Side-chain swaps in a minibinder against a polymerase beta nucleotidyltransferase domain

The target is a bacterial polymerase beta nucleotidyltransferase domain-containing protein.

Target sequence: MDINNAIKILSESGCKEIFLFGSLVNGNFTNKSDIDIAVNGIKANEYFKILGKLIFSLNNSVDLVDLDENSRFVKFLLKKEELIRVA

Starting minibinder: MARRRRRRRRRRRRRRRLPEGAVEEFQEAAAQVAETGDPEEAFGPFFDYLDDGRDELLEEAGDDEEERRLLERLLRTLQRPLRRLKRRAAQ

Every structure and every effect on binding described here came from computation, not from an experiment.

The first variant carried P81V, in the binder's fourth helix, where the proline had rested against the target's L51. Taken on its own, the swap was predicted to favor binding, and this variant became the parent, the design on which further swaps were made. Valine kept the L51 contact. It probably suited this nonpolar spot while restoring the backbone hydrogen bond that proline denies a helix.

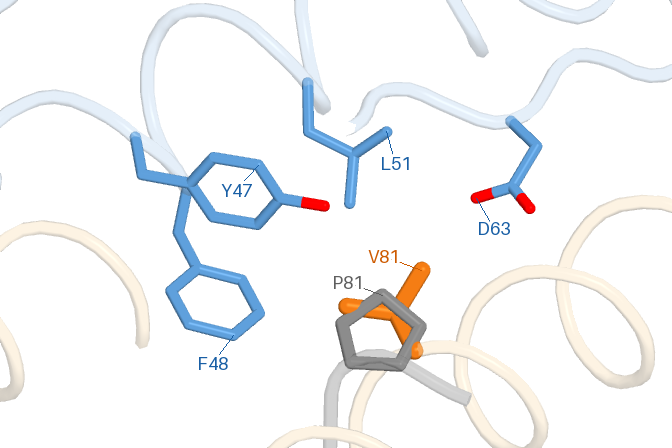
P81V beside target Y47, F48, L51 and D63, with the old side chain in gray, the new one in orange and target residues in blue. Throughout, dashed lines are the polar contacts of just the one model drawn; the text follows the consensus of the predictions, so the two can differ.

Next came F26H, in the second helix, where the phenylalanine had lain across target G52, I55 and F56. Owing to this swap, the modelled complex weakened, and the parent was kept. The variant could not be placed reliably on the target. Histidine is smaller and more polar, so it likely made a poor cover for this hydrophobic surface.

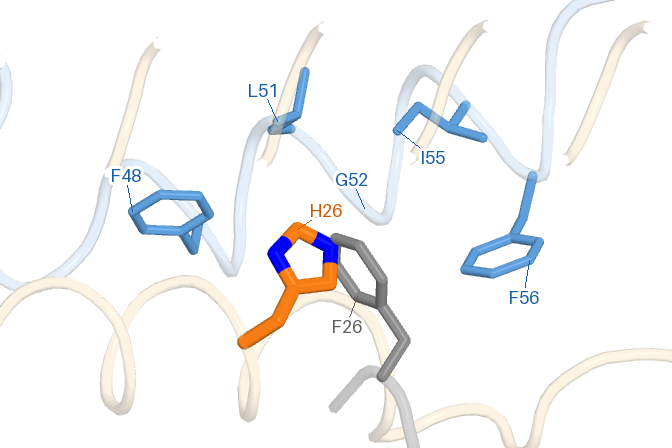
F26H overlaid on the parent's pose, with target F48, L51, G52, I55 and F56.

A22E and R88E were made together. Binder A22 had only grazed target F56, while R88 had formed a salt bridge with target E69. The pair seemed to hurt predicted binding badly and was dropped. No dependable binding arrangement emerged. One glutamate would have sat near an aromatic ring and the other near a like charge, so either could have been responsible.

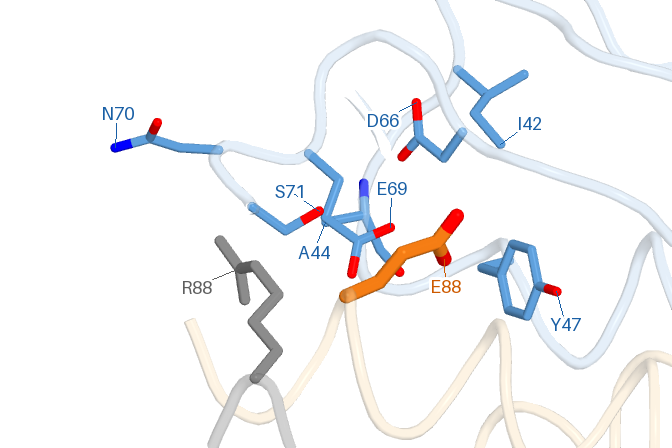
R88E overlaid on the parent's pose, with target residues including Y47, E69 and S71.

F26Y was paired with T77D. The phenylalanine had covered target G52, I55 and F56, and the threonine, in the fourth helix, had touched I55. Taken together, the swaps appeared to favor binding in the model, and both were carried forward. Y26 lay against target F48, G52 and F56 and hydrogen-bonded to the F48 backbone. D77 still touched I55 and added a hydrogen bond to target S61. Each offered a polar link while retaining packing, so neither could be credited alone.

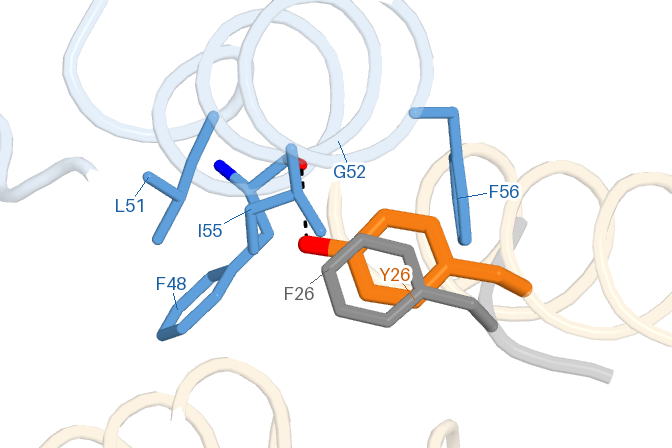
F26Y with target F48, L51, G52, I55 and F56.

V23A trimmed a second-helix valine that had leaned on target F56. The computed complex held about as well as before, and the parent stayed. Alanine still reached F56, binder A22 and L78 also settled against that ring, and Q27 gained a hydrogen bond to the backbone of target K49. The extra bulk of valine seemed dispensable.

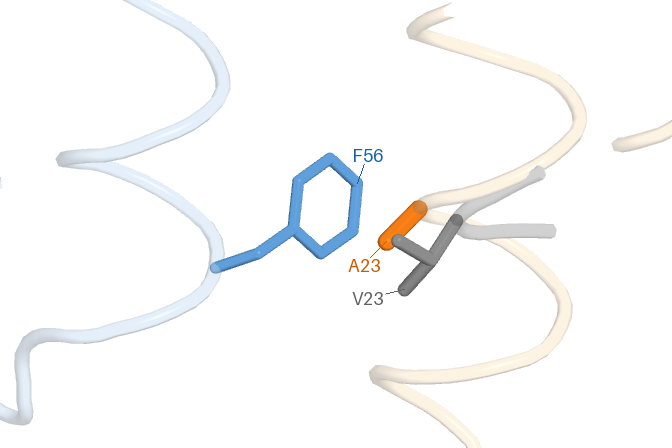
V23A next to target F56.

The following variant combined F43L and R84W. Binder F43, in the third helix, had touched target F48. R84, in the fourth, had lain against target Y47 and F48, hydrogen-bonded to Y47 and the L64 backbone, and formed a salt bridge with D63. Predicted binding suffered greatly, and neither swap was kept. The model offered no trustworthy complex. Tryptophan could hardly reproduce the arginine's polar network, but losing the aromatic ring at 43 may also have mattered.

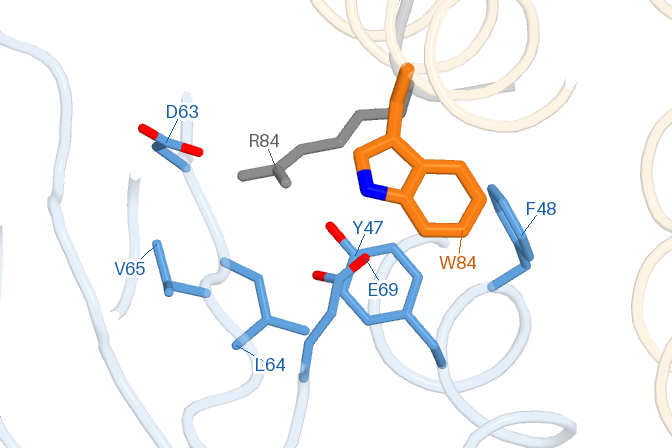
R84W among target residues including Y47, F48, D63 and L64.

R17M and Q91H altered two loop positions. Binder R17 had hydrogen-bonded to the backbone of target S57, and the terminal Q91 had brushed target E69. Taken together, they appeared neutral for predicted binding and were not retained. Neither new residue held a lasting contact, which suggested that these peripheral interactions had contributed little.

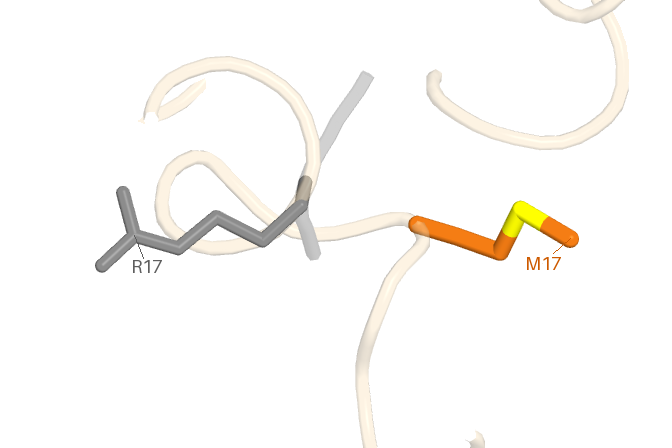
R17M with the parent laid onto the variant's pose and no target residue near enough to draw.

A34E came with R88F. Binder A34, in the second helix, had touched target N45, while R88 had rested on Y47 and F48 and paired with E69. With these swaps the modelled complex remained about as strong, so the parent stood. E34 gained a salt bridge to target K49 and a backbone hydrogen bond to N45, but sat near the like-charged E46. F88 only skimmed E69. Gains and losses may have cancelled, or the E69 salt bridge may have been worth little.

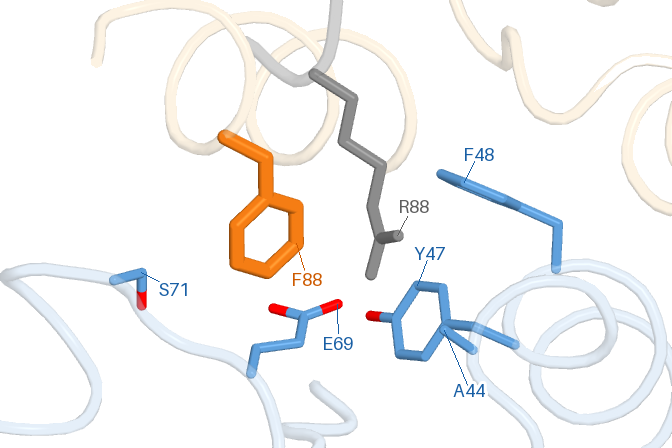
R88F with target A44, Y47, F48, E69 and S71.

Y26R and R69F followed. Binder Y26 had covered target F48, G52 and F56 and bonded to the F48 backbone, whereas R69, in the fourth helix, had scarcely reached target K32. The pair seemed to hurt binding in the prediction and was discarded. The binder docked differently, with neither new residue in consistent contact. Putting a charge in place of the ring at 26 was the likelier cause, in keeping with the histidine result, though it was not isolated.

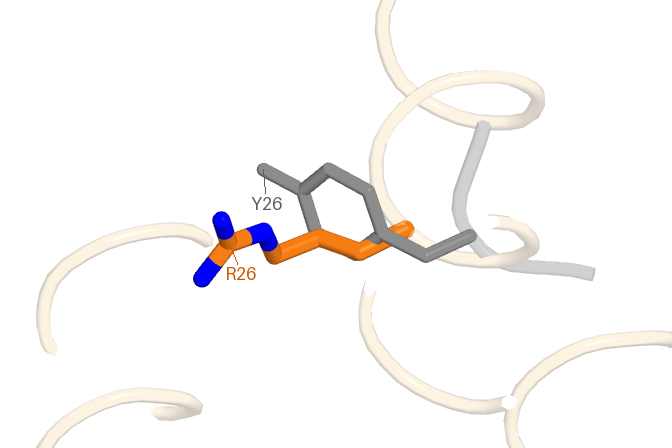
Y26R with the parent laid onto the variant's pose and no target residue near enough to draw.

F43R replaced the third-helix phenylalanine that had met target F48. Taken on its own, it was predicted to disfavor binding strongly, and the parent was unchanged. No credible bound position was found. A charged side chain probably fitted poorly in the nonpolar cluster around F48. Both variants that removed this ring had fared very badly, and this one did so with no second swap.

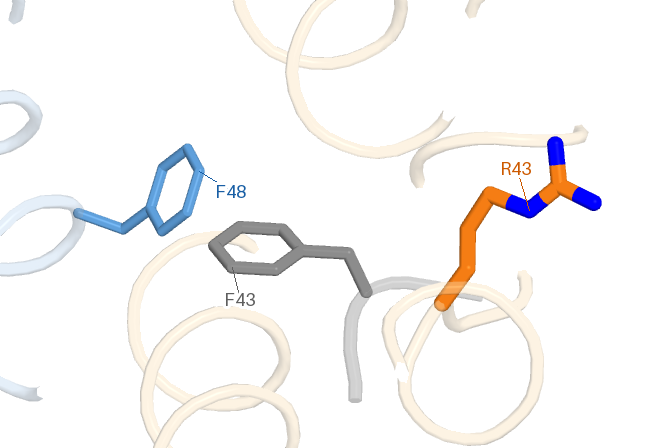
F43R beside target F48.

V23A returned, now with A30L. Both sites lay in the second helix, where the valine had touched target F56 and the alanine had touched F48 and K49. Owing to the pair, the computed complex strengthened, and this variant became the parent. The new residues kept the same partners, while the binder shifted and its Y26 and F43 lost their packing against F48. Since V23A alone had been neutral on the same parent, the gain probably came from leucine covering more of F48 and the nonpolar stem of K49, perhaps helped by the smaller residue at 23.

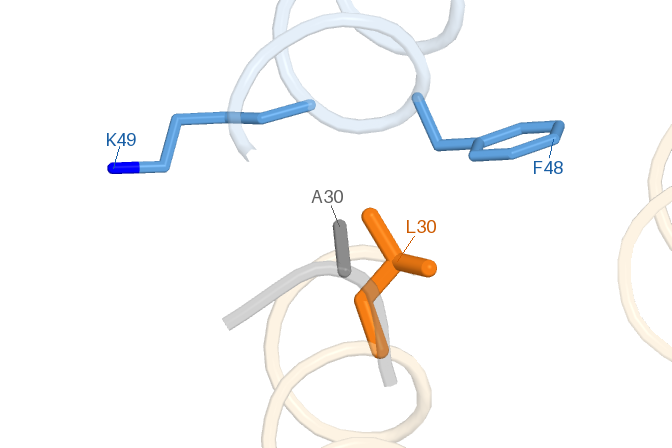
A30L against target F48 and K49.

E60A, in the third helix, and Q79L, in the fourth, changed two binder residues that had no persistent contact with the target. Predicted binding came out worse, and both were left behind. A60 stayed clear of the target, but L79 reached target I55 as the binder moved, and binder L78 lost its own contact there. Binder F47 and R54 picked up target F56 and the A44 backbone. The contacts did not clearly explain the decline.

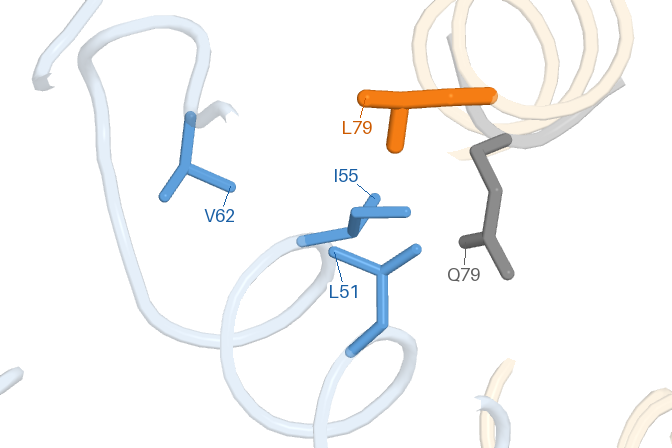
Q79L with the parent laid onto the variant's pose, near target L51, I55 and V62.

F46Q was combined with D77T. Binder F46, in the third helix, had lightly touched target F56, and D77 had contacted I55 and hydrogen-bonded to S61. Taken together, the swaps appeared to disfavor modelled binding severely and were not kept. The binder's placement became uncertain. Earlier designs had tolerated threonine at 77, which cast some suspicion on losing F46, a ring that may also have supported the binder's core.

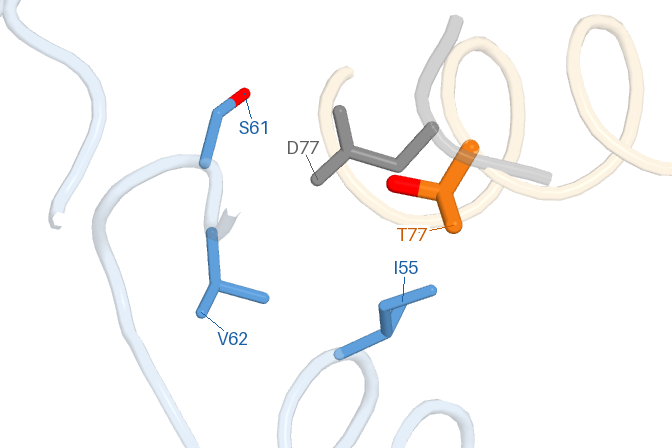
D77T overlaid on the parent's pose, with target I55, S61 and V62.

L78P and R88E both fell in the fourth helix. The leucine had nestled against target I55 and F56, while the arginine by now only grazed F48. With this pair the predicted complex weakened sharply, and the parent remained. No reliable docking was obtained. Proline could have both bent the helix and removed hydrophobic packing, though glutamate at 88 had also appeared in an earlier large loss.

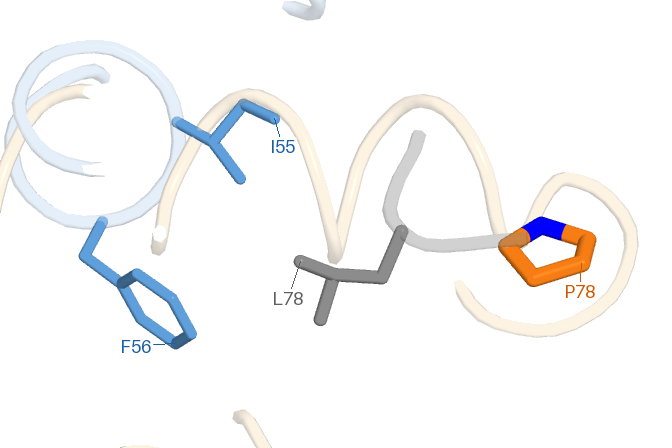
L78P overlaid on the parent's pose, with target I55 and F56.

Q27E changed a second-helix glutamine that had touched target K49 and hydrogen-bonded to its backbone. It seemed neutral for computed binding and was not adopted. Glutamate kept the contact but lost the hydrogen bond, and it formed no salt bridge. An opposite charge near a lysine was evidently no guarantee of a gain.

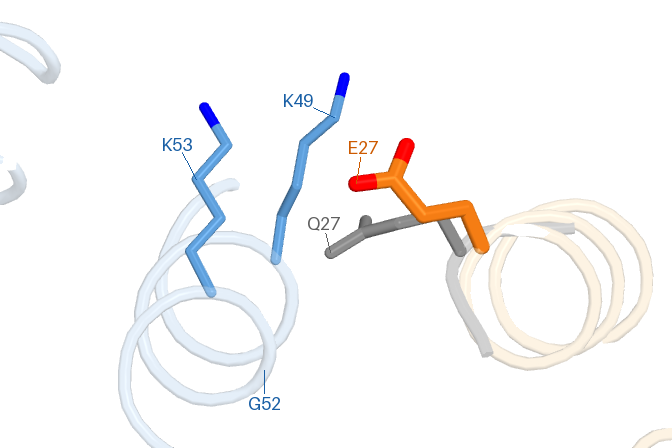
Q27E with target K49, G52 and K53.

R73Y replaced a fourth-helix arginine that had hydrogen-bonded to the backbone of target N59. Taken on its own, it appeared to leave predicted binding much the same, and the parent was retained. Tyrosine found no stable partner. The binder shifted, however, bringing its F43 and F47 onto target F56 and its R54 to the target's A44 backbone, which may have offset the lost bond.

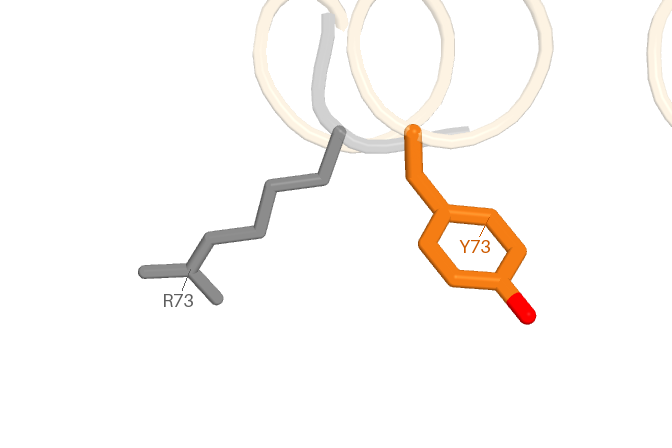
R73Y with the parent laid onto the variant's pose and no target residue near enough to draw.

L75R changed a fourth-helix leucine that had made no regular contact with the target. Owing to this swap, the modelled complex strengthened greatly, and the variant became the parent. The binder shifted, yet the arginine made no regular contact either, so its contacts could not explain the gain. An indirect effect on how the helices sat was one possibility.

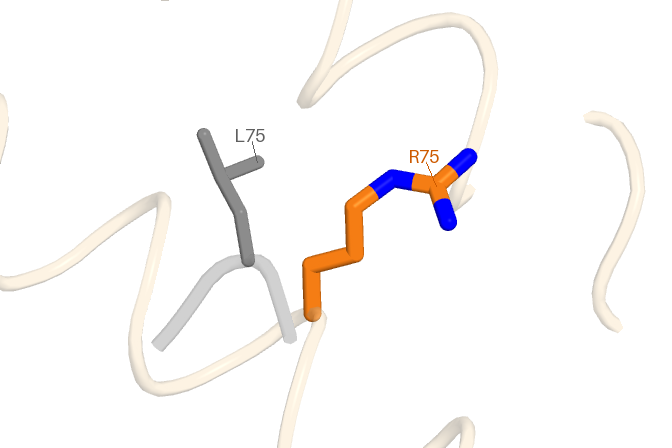
L75R, with no target residue near enough to draw.

That variant was the best overall. It carried V23A, F26Y, A30L, L75R, T77D and P81V, had a confidently modelled interface, and was predicted to bind far better than the starting design.

Final minibinder: MARRRRRRRRRRRRRRRLPEGAAEEYQEALAQVAETGDPEEAFGPFFDYLDDGRDELLEEAGDDEEERRLLERLRRDLQRVLRRLKRRAAQ

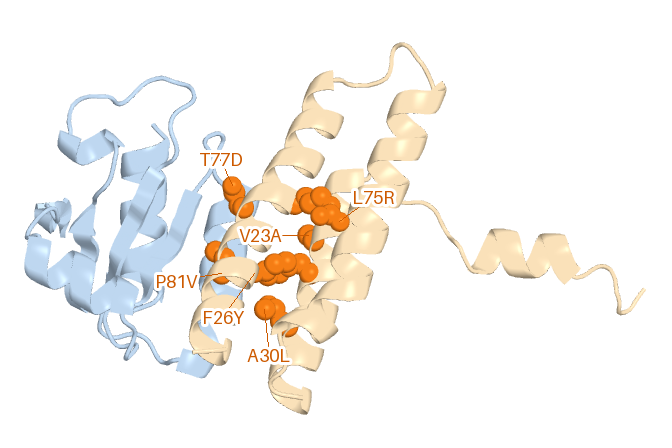
The final complex, with the target in pale blue, the binder in pale orange and side chains that differ from the start as orange spheres.

For this target, the predictions favor hydrophobic cover of the helical face formed by F48, L51, G52, I55 and F56. On the binder, that means a large, uncharged ring at 26, preferably a tyrosine that can bond to the target's backbone, and phenylalanine at 43 and probably 46. Aliphatic side chains suit 30, 78 and 81, supported in the final model by L74, L82 and L85, while alanine suffices at 23.

Along the edge of that face, the predictions favor matched polar partners: binder D77 with target S61, R84 with target D63 and the L64 backbone, and, in the final model, R80 with target D34. Arginine is also favored at binder position 75, for reasons that remain unclear, whereas 17, 27, 73 and 91 appear more forgiving. The clearest things to avoid are histidine at 26 and arginine at 43. Arginine at 26, glutamate at 22 or 88, proline at 78 and tryptophan at 84 also look risky, though each was seen only alongside another swap.